Student: The target is an SLH domain-containing protein. Its sequence is: MANKYGEAALMAVRMELYGKAYTPLERWQQSVAKLYPTTPAGQKKGPPRNAFLGLCEAGLVKGIPAGQYSPSNVHKGYAVAAVALLKAGTHRTIPQLWAEVTSDSEEEIPYGAQMDVVLALWKNGLIV

The starting design, a 63-residue minibinder, is: MSEAERAVHRALRQDPTPSLARLAEELERIIRETGSPLSESFQISLRVISRVARRLARARARR

Here is the predicted structure of the unmutated complex.
Amino acid sequence: MANKYGEAALMAVRMELYGKAYTPLERWQQSVAKLYPTTPAGQKKGPPRNAFLGLCEAGLVKGIPAGQYSPSNVHKGYAVAAVALLKAGTHRTIPQLWAEVTSDSEEEIPYGAQMDVVLALWKNGLIV
Amino acid sequence: MSEAERAVHRALRQDPTPSLARLAEELERIIRETGSPLSESFQISLRVISRVARRLARARARR
Repeated sequence: MANKYGEAALMAVRMELYGKAYTPLERWQQSVAKLYPTTPAGQKKGPPRNAFLGLCEAGLVKGIPAGQYSPSNVHKGYAVAAVALLKAGTHRTIPQLWAEVTSDSEEEIPYGAQMDVVLALWKNGLIV
Repeated sequence: MSEAERAVHRALRQDPTPSLARLAEELERIIRETGSPLSESFQISLRVISRVARRLARARARR
């Protein structure tokens, strides 16, 4: 079953602010609340949230300033690396990206929609 | 976020392909000069970026 975390990222970036300054985390939380309105686990899922926040912290998302929005974690690293792969043109699909960014791990890392977030932003011209 | 990490992110934002080669070179310099541990997320990004940059450089050298 398809997940909605790519859509969450698009909504978070495109969100109407009405002159207010929302943090990237607040934008994400509002987006997943709308997309997973009856599923608290879906709203709280860490890996796609951290992929989104990592891209924002790096200044790689149009309209969202660089900063420090949450503590370091591996999912931020995967997301930033995936942008490098996309810019290099050597990887295009979720399986290709996910395999490359996790290739140094001795244990298999469960996929948690991290590349859905990256690719949604990339394909829609929202990566800087 | 460290100055090194910001520099790497800035380089990635500026150019698609040549910035990866410069990024790899800058990363090697930063690792040599840094006396403290790099964050886990930064280390992961560095490893992948450096590997891809080397792969691209090898592809260009074959022409």

Where does it sit?

Tutor: On a mostly helical surface, including target residues E57 to L60, S72 to A88 and E100 to D104. The structures and every shift in binding come from computation, not experiment.

Student: Binder I49, in helix 3, rests against target A84. What does I49->L do?

Tutor: The mutant ranks lower than the start and has no reliable pose. Leucine is the same size, so isoleucine's branching probably fits this spot better.

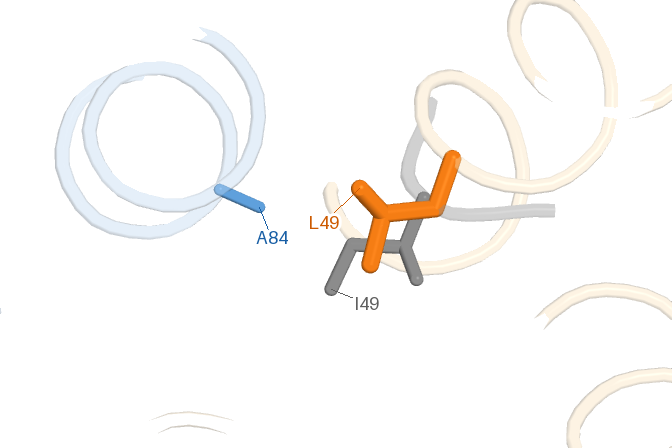
I49->L beside target A84, with the old side chain gray, the new one orange and target residues blue. Throughout, dashed lines are the polar contacts of just the one model drawn; a bond that most other predictions lack is treated as absent in the text.

Student: Binder R51, also in helix 3, forms salt bridges with target E100 and D104, and hydrogen bonds with S103 and the E100 backbone. What about R51->Y?

Tutor: It ranks far lower, and its placement is uncertain. Tyrosine likely cannot replace a positive charge between two acidic residues.

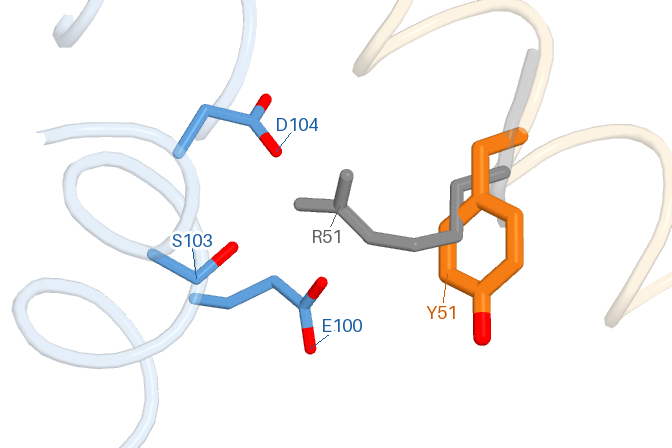
R51->Y overlaid on the earlier pose, with target E100, S103 and D104.

Student: In the same helix, I44 lies against target V74, G77 and Y78. How does I44->S fare?

Tutor: Much lower, with no dependable pose. Small, polar serine presumably leaves that hydrophobic patch uncovered.

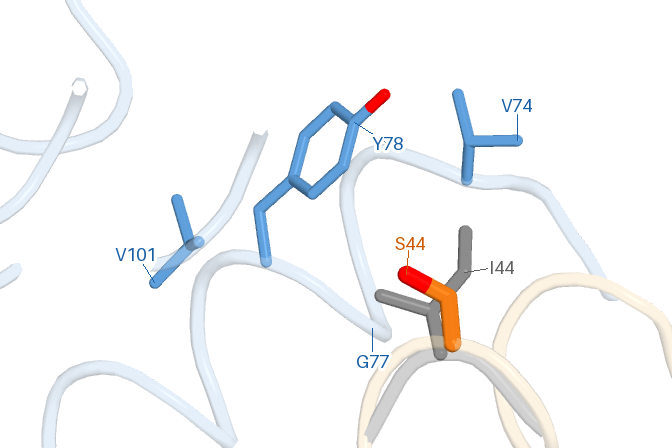
I44->S overlaid on the earlier pose, with target V74, G77, Y78 and V101.

Student: And I44->W, at that same patch?

Tutor: This also ranks far lower and cannot be placed with confidence. Being hydrophobic is apparently not enough, and the rings may be too bulky.

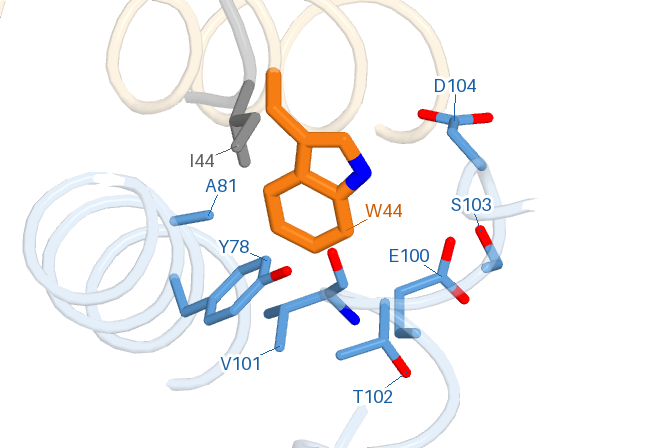
I44->W overlaid on the earlier pose, near target Y78, A81 and V101.

Student: Its neighbour S45 hydrogen-bonds to the backbone of target G77. What happens with S45->N?

Tutor: The mutant ranks far lower. No trustworthy pose emerges, but asparagine may be unable to reproduce serine's short-range bond.

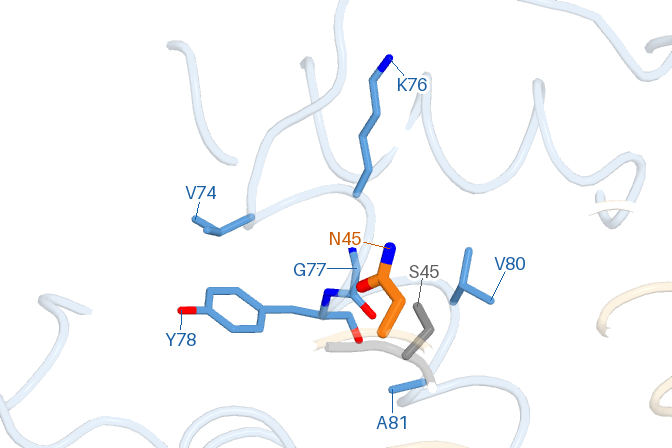
S45->N overlaid on the earlier pose, near target G77, V80 and A81.

Student: What if that serine facing target G77 is changed by S45->W?

Tutor: That ranks lower. Tryptophan touches target V80 and A81, while binder E5 gains a salt bridge to target K76, and binder S41 and R47 reach target N73 and D104, respectively. These may partly offset the lost hydrogen bond. Since asparagine does worse, size alone cannot explain this position.

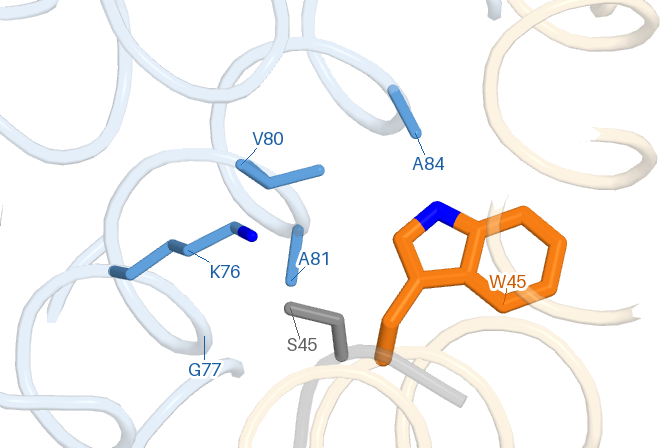
S45->W near target G77, V80 and A81.

Student: Back at binder R51, which pairs with target E100 and D104, how does R51->F do?

Tutor: It ranks far lower, without a convincing pose. Phenylalanine offers neither charge nor side-chain hydrogen bonds, which likely leaves those acids unpartnered.

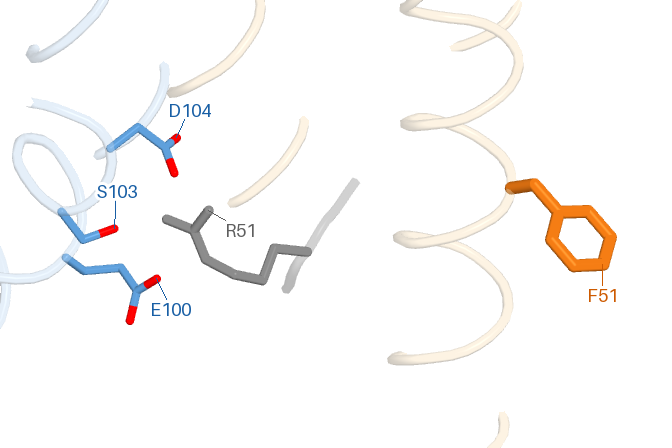
R51->F overlaid on the earlier pose, with target E100, S103 and D104.

Student: And R51->K, facing the same acids?

Tutor: It ranks about level, so the start remains the working design. Lysine keeps the bonds to target S103 and D104 but loses E100. Positive charge seems to matter more than arginine's full network.

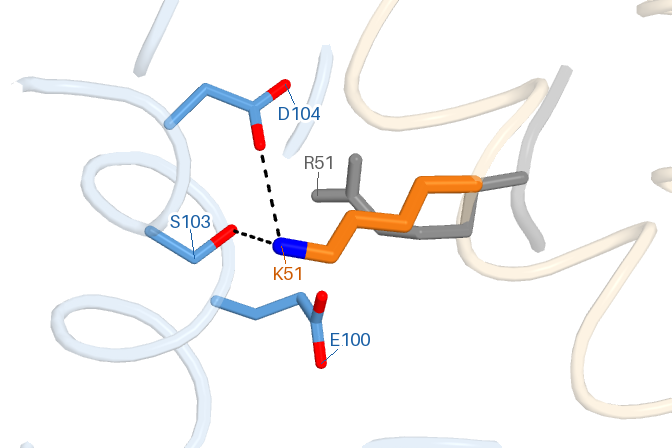
R51->K with target E100, S103 and D104.

Student: What does I44->R do, where isoleucine meets target V74, G77 and Y78?

Tutor: The ranking is much lower and the pose unresolved. Burying a charge against this nonpolar patch is probably costly.

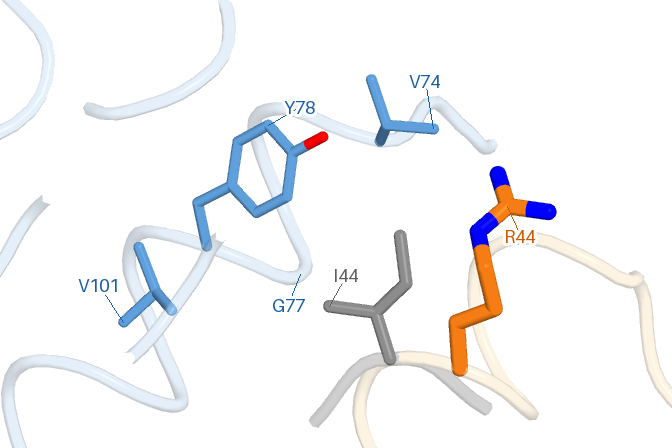
I44->R overlaid on the earlier pose, with target V74, G77, Y78 and V101.

Student: Binder S36 sits in a loop and makes no lasting contact with the target. What about S36->E?

Tutor: It ranks higher and becomes the working design. Glutamate makes no lasting contact either, so contacts do not explain the gain.

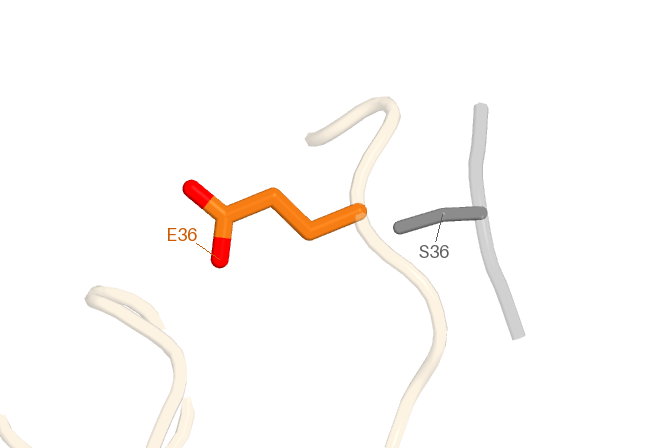
S36->E, with no target residue near enough to draw.

Student: R22, in binder helix 2, also lacks a steady target partner. How does R22->E compare?

Tutor: It ranks far higher and is kept alongside S36->E. E22 has no steady partner, but binder R13 now touches target V128, and binder T17 replaces binder P18 against target K87, adding a hydrogen bond. The charge reversal may act through overall electrostatics or by shifting the nearby loop.

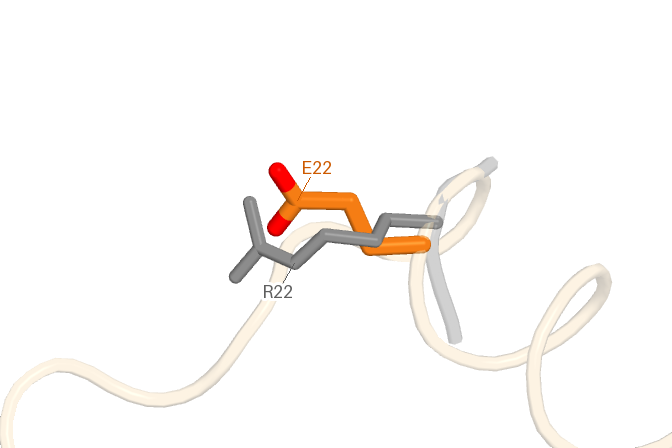
R22->E, with no target residue near enough to draw.

Student: On this working design, what comes of I44->Q, at the patch of target V74, G77 and Y78?

Tutor: It ranks far lower. Glutamine still touches target Y78 and hydrogen-bonds to the V101 backbone, but leaves V74 and G77. Binder E40 loses target V74, and the new R13 contact and T17 hydrogen bond on the binder disappear. A polar bond seems a poor trade for isoleucine's fit.

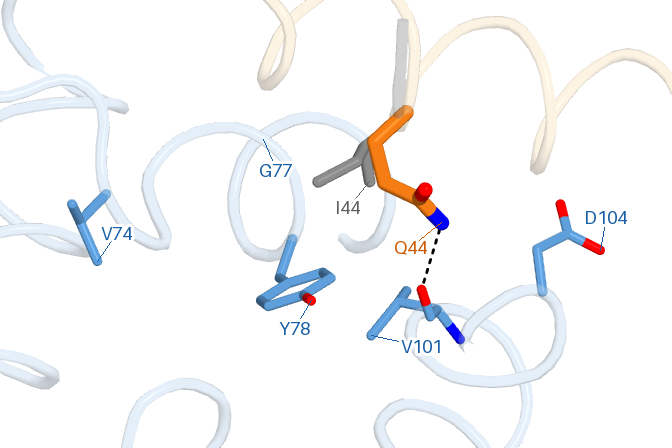
I44->Q near target V74, G77, Y78 and V101.

Student: Binder S41, in helix 3, hydrogen-bonds to target S72 through both backbone and side chain, and touches K76. What about S41->Y?

Tutor: That mutant ranks lower. The ring lies against target S72, K76 and G77, but both hydrogen bonds are gone, which probably outweighs the added packing.

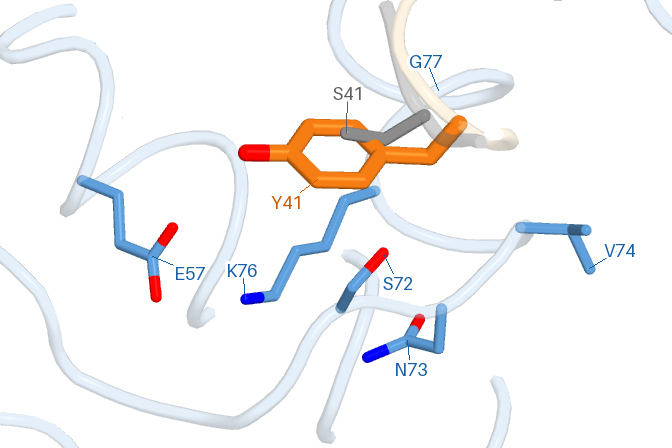
S41->Y near target S72, K76 and G77.

Student: Further along that helix, V48 nestles among target A81, L85 and V101. How does V48->L fare?

Tutor: Far lower, with no reliable placement. The hollow may be too tight for even one more carbon.

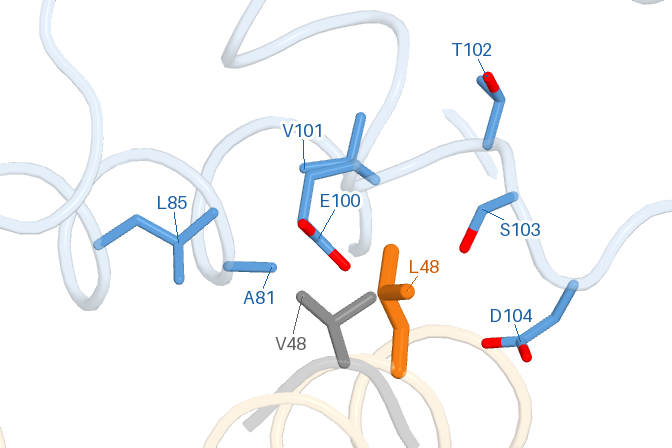
V48->L overlaid on the earlier pose, near target A81, L85 and V101.

Student: L20, in binder helix 2, covers target A84 and A88. What does L20->V do?

Tutor: It ranks lower. Valine only grazes target A88, and binder V52 and L56 lose their respective contacts with target H91 and T90. The shorter side chain likely cannot span the gap.

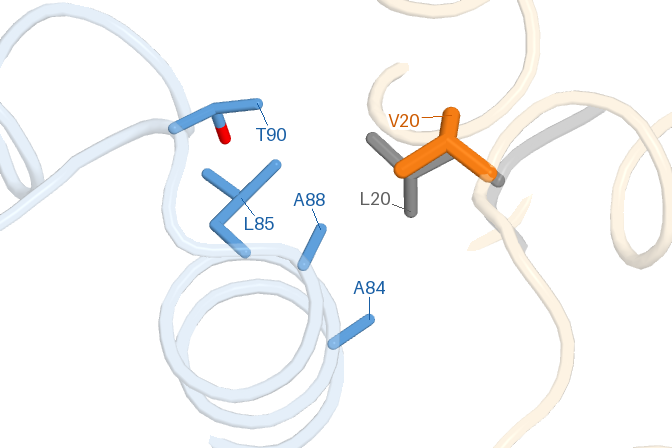
L20->V with target A84, L85, A88 and T90.

Student: V8, in binder helix 1, has no consistent target contact. And V8->L?

Tutor: This one ranks higher and joins the working design. Leucine reaches target V80, although binder T17 and R51 lose their hydrogen bonds to target K87 and S103. The new hydrophobic contact appears to be worth more.

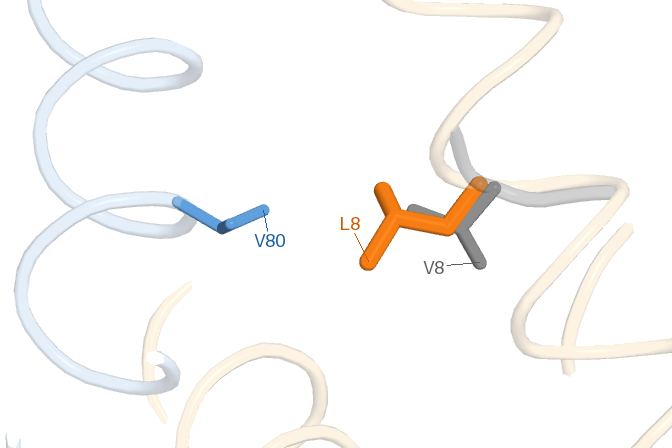
V8->L beside target V80.

Student: Binder T17, in a loop, still leans on target K87. What happens with T17->M?

Tutor: The ranking is essentially unchanged, so threonine stays. Methionine touches target A88 as well as K87, but that seems to add little.

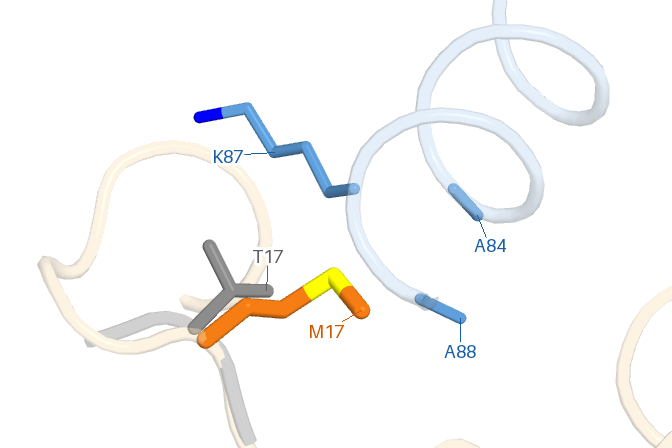
T17->M with target A84, K87 and A88.

Student: Which design ranks highest overall?

Tutor: The one carrying V8->L, R22->E and S36->E. It ranks far higher than the start, and its interface is confidently predicted. Its sequence is: MSEAERALHRALRQDPTPSLAELAEELERIIRETGEPLSESFQISLRVISRVARRLARARARR

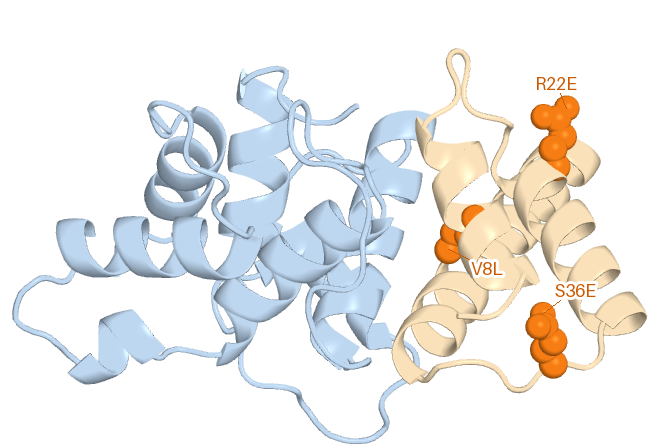
The final complex, with the target pale blue, the binder pale orange and side chains that differ from the start as orange spheres.

Student: So what does this target want from a binder?

Tutor: The predictions favor closely fitted hydrophobic side chains along binder helix 3: I44 on target V74, G77 and Y78, V48 among target A81, L85 and V101, and I49 on target A84. From the other helices, they favor leucine's reach at binder positions 8 and 20.

They also favor serines at binder positions 41 and 45, bonding to target S72 and G77, and arginine or lysine at 51, facing the target's acidic patch. Glutamates at binder positions 22 and 36 improve predicted binding without steady contacts, for reasons that remain uncertain.

They disfavor polar, charged or oversized replacements at 44, aromatic rings at 41, 45 or 51, asparagine at 45, and valine at 20. Even leucine ranks lower at 48 and 49, so shape appears to count as well as chemical class.